Nanobody mutations against the ascorbate-specific PTS system EIIA component

The target was the ascorbate-specific PTS system EIIA component from Bifidobacteriaceae.

Target sequence: MADFKAFLPDSSFALDVSVEDWKDAIKQAGDRLVASGFTTDAYTDQMIETVEKMGPYIVIAPGLALAHSRPSDAVLGTGLSWVRLKTPVNFGNKANDPVSLVIGLAGRDEQEHLQVMSAIAGSLTNKEKTAKLAEAQTSEAIRAILEG

Starting nanobody, numbered sequentially rather than by an antibody scheme: EVQLVESGGGLVQPGGSLRLSCAASGFFSLFDVLYWVRQAPGKGLEWVATIPIINGQRYYVDSVKGRFTISRDNAKKSLYLQMNSLRAEDTAVYYCARGSFLDIEEIIENPRPDYRGQGTLVTVSS

Predicted starting complex, target first:
């Protein structure tokens, strides 16, 4: 298991934030990627544009969006952001809306994307862990659940 | 390693139906997608349909919507493409493939599947 602090540092978290809509939700996820040094603001624009073009395919499970876009010059490093919304928002995905958790993903290529996602995939599909993740109050608590 | 083997192609009249199968072996992660591409004579690869492992939501190129159905059977480790109301323009070699959910945009716009096999030929002709 990779060191979670390396790809999910404290700067990547925004817990219990309020947003007006799905664009604001993605902007929060993008801002946390920028804060951690993984991307520039241009990547946030890419992510929003992709959802506008392709629709809300990034809403991959009930309440969960995986914000990402194609690798580009706007990606500076590999990592995640973790945005828990105080009030869920709709992305337009009939099956999975509303969204309360937006995970941002930055990677310089497909292999880096898969490496980071493999590290958290088991936790995102575990009902006990997802319940604990929804209640966790700190970045340290969230990382501990993902690691355990 | 993942191995994908296509079958079920053949000669069919316009308006007819075929069901393609794809035997899959090996390990699939939650963030894999399974998909079909096709290559008509003299043309490049065209994405046809995708089904992500994580949620089973189905996506189709516009030209096949309402006629084709992608599905999978986890117990049999199989991917299917049910093709109804076939047209001459559906004539192609069909390939099943695995990709990443994180690359769906690229898969749809410029498919470059990482697969081994010969595909299965579908010919729609009177």
């Amino acid at each position: 298991m990779a060191d979670f602090k390396a790809f999910l540092p404290d700067s990547s978290f925004a817990l219990d934030v309020s947003v007006e809509d799905w664009k604001d939700a993605i902007k929060q996820a993008g801002d946390r990627l920028v804060a951690s040094g993984f991307t520039t603001d241009a990547y946030t624009d890419q992510m929003i544009e992709t959802v506008e073009k392709m629709g809300p395919y990034i809403v991959i499970a009930p309440g969960l969006a995986l914000a990402h876009s194609r690798p580009s010059d706007a990606v500076l490093g590999t990592g995640l952001s973790w945005v828990r919304l105080k009030t869920p928002v709709n992305f337009g995905n009939k099956a999975n809306d509303p969204v309360s958790l937006v995970i941002g993903l930055a990677g310089r290529d497909e292999q880096e994307h898969l490496q980071v996602m493999s590290a958290i995939a088991g936790s995102l599909t575990n009902k006990e862990k997802t319940a604990k993740l929804a209640e966790a109050q700190t970045s340290e608590a969230i990382r501990a659940i993902l690691e355990g | 390693e993942v191995q994908l083997v296509e079958s079920g192609g053949g000669l069919v009249q316009p308006g007819g139906s075929l069901r393609l199968s794809c035997a899959a072996s090996g390990f699939f992660s939650l963030f894999d997608v399974l998909y079909w591409v096709r290559q008509a004579p003299g043309k490049g690869l065209e994405w046809v349909a995708t089904i992500p492992i994580i949620n089973g939501q189905r996506y189709y190129v516009d030209s096949v919507k309402g006629r084709f159905t992608i599905s999978r059977d986890n117990a049999k480790k199989s991917l299917y493409l049910q093709m109804n109301s076939l047209r001459a323009e559906d004539t192609a070699v069909y390939y099943c493939a695995r990709g990443s959910f994180l690359d769906i945009e690229e898969i749809i716009e410029n498919p470059r599947p990482d697969y081994r096999g010969q595909g299965t030929l579908v010919t729609v002709s009177s």

All structures and effects on binding were computed, not measured.

Trial 1 combined F31→M in CDR1 with S100→R, L102→N and D103→R in CDR3. Binder F31 had rested on target M117 and A121, and binder L102 on target H68, L105, H113 and M117, while binder S100 and D103 lay near target E110. The set appeared detrimental to predicted binding and was dropped. Binder R103 formed a salt bridge with target E110, but binder N102 touched only target L114 and M117. Putting a polar amide in a largely hydrophobic pocket may have outweighed the new charge pair, though no mutation was isolated.

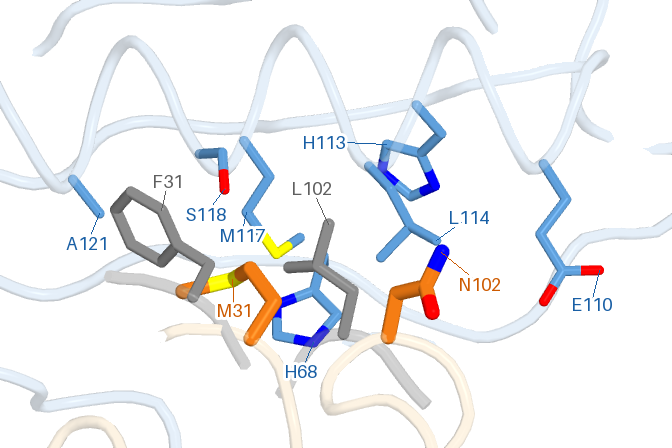
Binder L102→N and F31→M near target H68, H113 and M117, with old side chains gray, new ones orange and target residues blue. Only one of the repeated predictions is pictured each time, with dashes for its possible hydrogen bonds; the discussion ignores those that don't recur across predictions.

Trial 2 made I54→V and N55→R in CDR2, with S100→K and F101→M in CDR3. Binder I54 had touched target I60, whose backbone was hydrogen-bonded to binder N55. Binder S100 had grazed target E110, and binder F101 had lain against target Y57, I60 and H68. Once these mutations were made, the modelled interaction was severely undermined, and the starting sequence stayed. The nanobody could not be placed reliably, so no contacts were available to explain the loss.

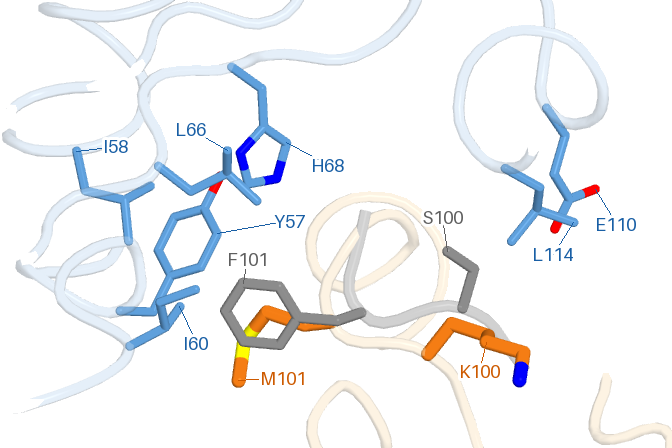
Binder F101→M and S100→K near target Y57, I60, H68 and E110.

Trial 3 brought together L30→N in CDR1, Y59→F in CDR2, S100→D and F101→N. Binder L30 had contacted target T125, binder Y59 and S100 had brushed target Y57 and E110 respectively, and binder F101 had covered target Y57, I60 and H68. The set was predicted to underperform the working design by a wide margin and was discarded. Again the binding orientation was uncertain. Both this trial and the previous one replaced binder S100 and F101, and the more extensive contacts of F101 made its loss the likelier cause.

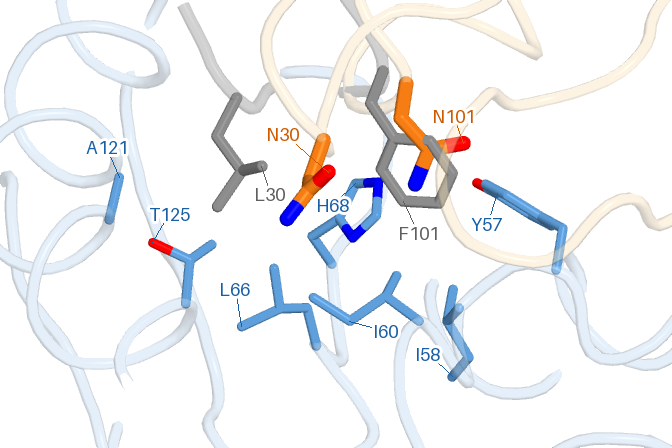
Binder F101→N and L30→N near target Y57, I60, H68 and T125.

Trial 4 tested L30→I, where the binder's leucine had met target T125. The prediction marked it as probably neutral, and leucine stayed. Isoleucine reached target A121 as well as T125, suggesting that a little extra hydrophobic contact mattered little here.

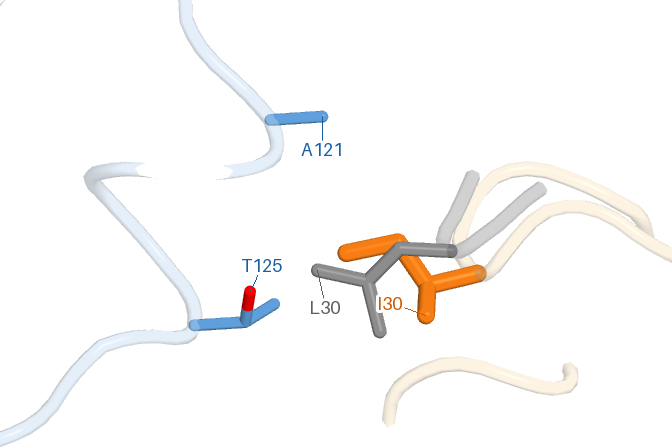
Binder L30→I near target A121 and T125.

Trial 5 made L102→F, where the binder's leucine had sat among target H68, L105, H113 and M117. The mutation appeared beneficial to predicted binding and entered the working design. Phenylalanine kept those neighbours and added target L66 and L114. Its larger, flat, nonpolar side chain probably filled the pocket more completely.

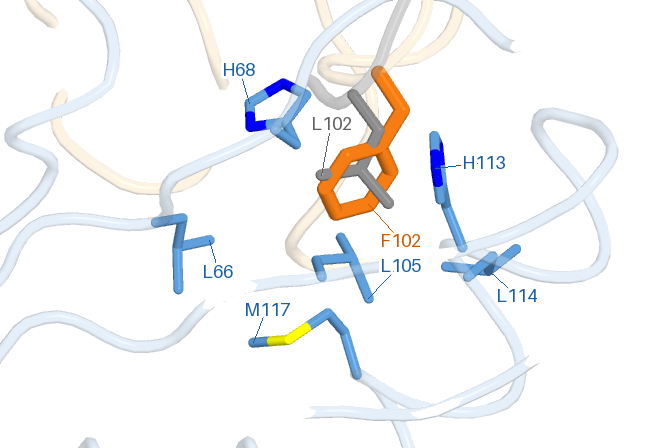
Binder L102→F near target L66, H68, L105, H113, L114 and M117.

Trial 6 tested F101→M alone, replacing the binder ring that lay on target Y57, I60 and H68. With this mutation made, the computed interaction was weakened, so phenylalanine stayed. Methionine only skimmed the same residues. A flexible chain apparently could not replace the broad aromatic face, consistent with trials 2 and 3.

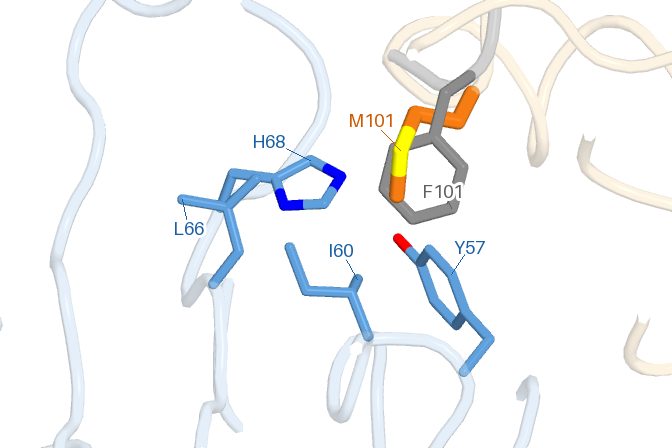
Binder F101→M near target Y57, I60, L66 and H68.

Trial 7 made F102→W, where the binder's phenylalanine had contacted target L66, H68, L105, H113, L114 and M117. The variant was predicted to underperform the working design and was set aside. Tryptophan held most of these contacts but lost target L114. The pocket seemed to have a preferred size and shape, with leucine too small and tryptophan too bulky to seat as well.

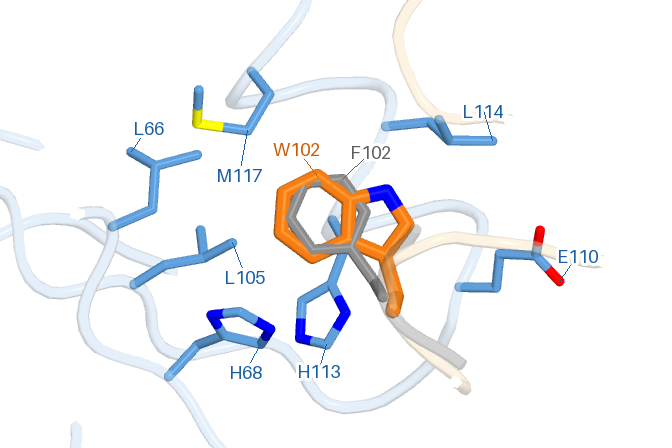
Binder F102→W near target L66, H68, H113, L114 and M117.

Trial 8 introduced P52→L in CDR2, where the binder's proline had made no consistent contact with the target. By the prediction this was probably a better binder, and it became the working design. Leucine settled against target Y57. Binder N55 gained a hydrogen bond to that tyrosine's backbone, and binder Q57 traded its hydrogen bond to target N93 for contact with the tyrosine, which binder Y59 left. The gain may have reflected both new hydrophobic contact and a loop freed from proline's constraint.

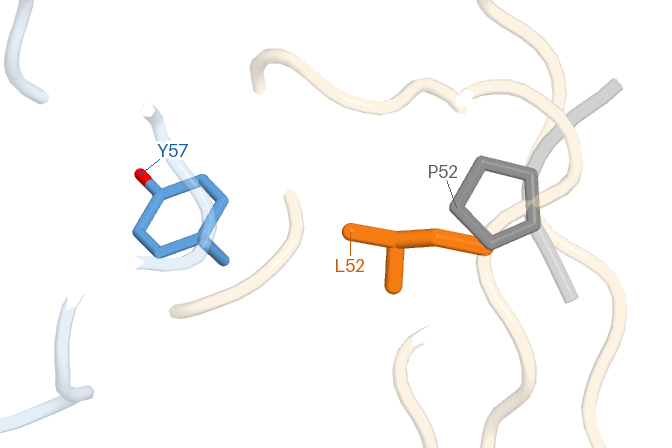
Binder P52→L near target Y57.

Trial 9 made E105→R in CDR3. The binder's glutamate had hydrogen-bonded to target T50, leaned on target M54 and formed salt bridges with target K53 and R70. The mutation appeared harmful to predicted binding and was not kept. Arginine paired with target E49 but placed positive charge beside target K53 and R70, and binder L52 lost contact with target Y57. Repulsion at this basic patch probably cost more than the new salt bridge returned.

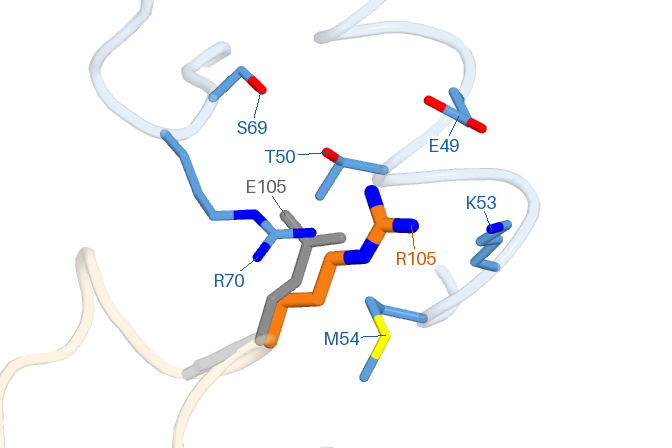
Binder E105→R near target E49, T50, K53 and R70.

Trial 10 tested D103→L, where the binder's aspartate had sat close to the similarly charged target E110. After the mutation, the modelled interaction was about as strong as in the working design, which stayed unchanged. Leucine touched target P71 and E110. Removing the charge brought no clear gain, so any repulsion was probably mild.

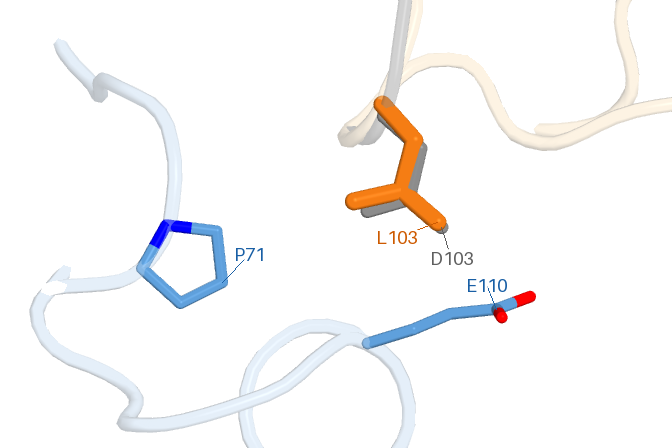
Binder D103→L near target P71 and E110.

Trial 11 combined L52→D and Y59→F with E105→D and E109→A in CDR3. Binder L52 had touched target Y57, binder Y59 had contacted target M54 and hydrogen-bonded to its backbone, and both glutamates had paired with target K53 and R70. The set was predicted to fall far short of the working design and was dropped. Binder D52 and A109 made no lasting contacts, and binder D105 only grazed target M54 and R70. Lost salt bridges and lost leucine packing plausibly both contributed, though their shares could not be separated.

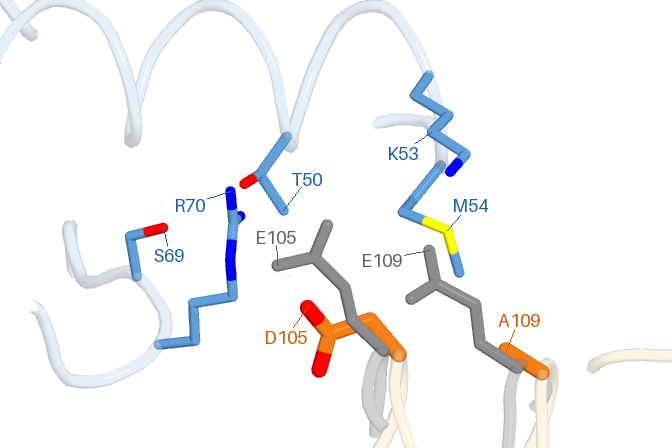
Binder E105→D and E109→A near target T50, K53, M54 and R70.

Trial 12 made Y59→F alone, removing the binder hydroxyl at a position hydrogen-bonded to the backbone of target M54. The change was probably neutral for predicted binding, and tyrosine stayed. Phenylalanine lay against target M54 and Y57, while binder E105 lost its salt bridge to target R70. Ring packing may have compensated, and this mutation alone was unlikely to explain trial 11.

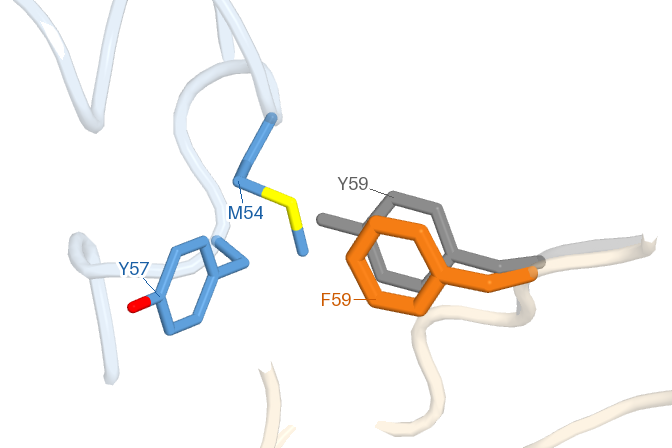
Binder Y59→F near target M54 and Y57.

Trial 13 made I54→V and Q57→M in CDR2, with F101→Q and I104→L in CDR3. Binder I54 had touched target I60, and the other three had all met target Y57, with binder F101 also on target I60 and H68 and binder I104 on target M54. The set appeared detrimental to computed binding and was discarded. Binder V54 and L104 kept their predecessors' contacts, and binder M57 added target P56, but binder Q101 retained only target Y57. Binder E109 also lost its salt bridge to target R70. Losing the ring was the likeliest cause, given trial 6, but was not isolated here.

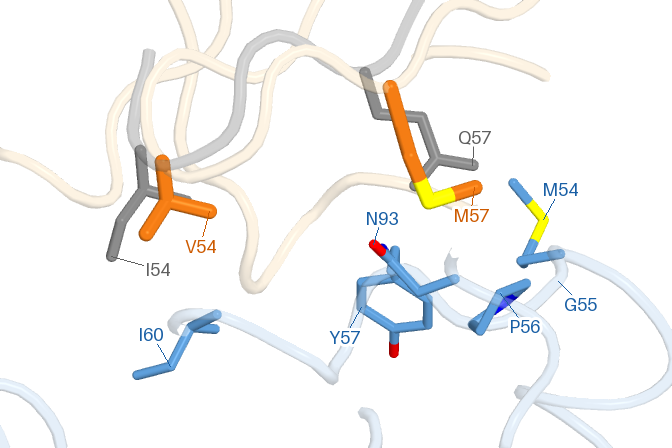
Binder Q57→M and I54→V near target P56, Y57 and I60.

Trial 14 tested E106→D in CDR3, where the binder's glutamate had formed a salt bridge with target R70. Once it was made, the predicted interaction was essentially preserved, and the working design stayed as it was. Aspartate made the same salt bridge, suggesting that side-chain length mattered little for this pairing.

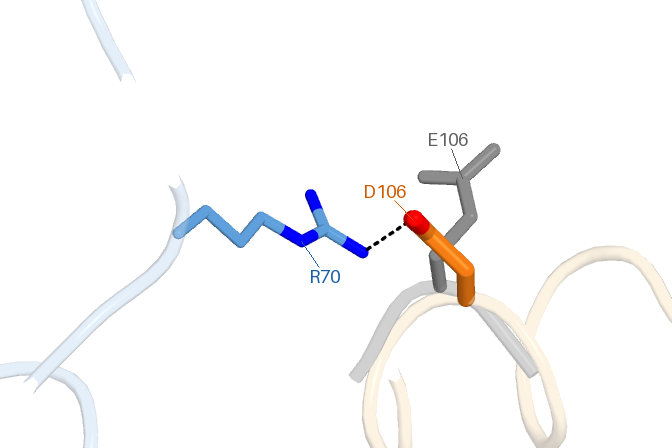
Binder E106→D near target R70.

Trial 15 combined Q57→M, D103→L, I104→L and E106→L. Binder Q57 had touched target Y57, binder D103 had neighboured target E110, binder I104 had rested on target M54 and Y57, and binder E106 had paired with target R70. The set was predicted to outperform the working design and was adopted. Binder M57 contacted target P56 and Y57, and binder L104 kept the isoleucine's partners. Binder L103 and L106 both reached target P71, with L106 also lying along target R70. Broader hydrophobic coverage probably outweighed the lost salt bridge. No single mutation could be credited: D103→L had been neutral alone, and the others were never tested singly.

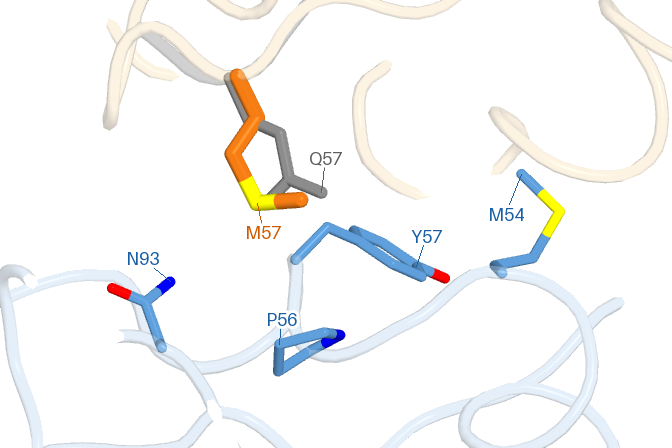
Binder Q57→M near target M54, P56, Y57 and N93.

The best design overall carried P52→L, Q57→M, L102→F, D103→L, I104→L and E106→L. It was predicted to bind far better than the start, with a confidently modelled interface.

Final sequence: EVQLVESGGGLVQPGGSLRLSCAASGFFSLFDVLYWVRQAPGKGLEWVATILIINGMRYYVDSVKGRFTISRDNAKKSLYLQMNSLRAEDTAVYYCARGSFFLLELIIENPRPDYRGQGTLVTVSS

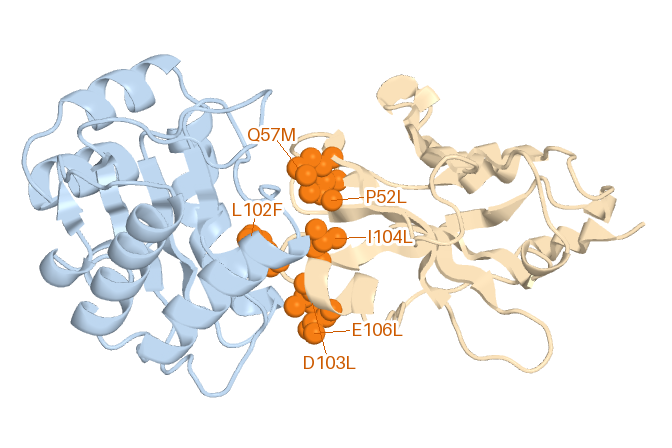
The final complex, with the target pale blue, the binder pale orange and side chains that differ from the start as orange spheres.

The predictions favored an interface carried mainly by CDR3 and CDR2. Phenylalanine suited both binder position 101, against target Y57, I60 and H68, and position 102, in the pocket around target L105, H113 and M117. Leucine at binder 52 suited target Y57, with binder N55 hydrogen-bonding to the nearby target backbone. Glutamates at binder 105 and 109 complemented target K53 and R70, while methionine at binder 57 and leucines at 103, 104 and 106 were favored as a group. Binder positions 30 and 59 tolerated conservative changes. The predictions disfavored non-aromatic replacements at binder 101, tryptophan at 102 and positive charge at 105. On the evidence of combined mutations only, they also argued against a small polar residue at 102, aspartate at 52, and shortening or removing the acids at 105 and 109.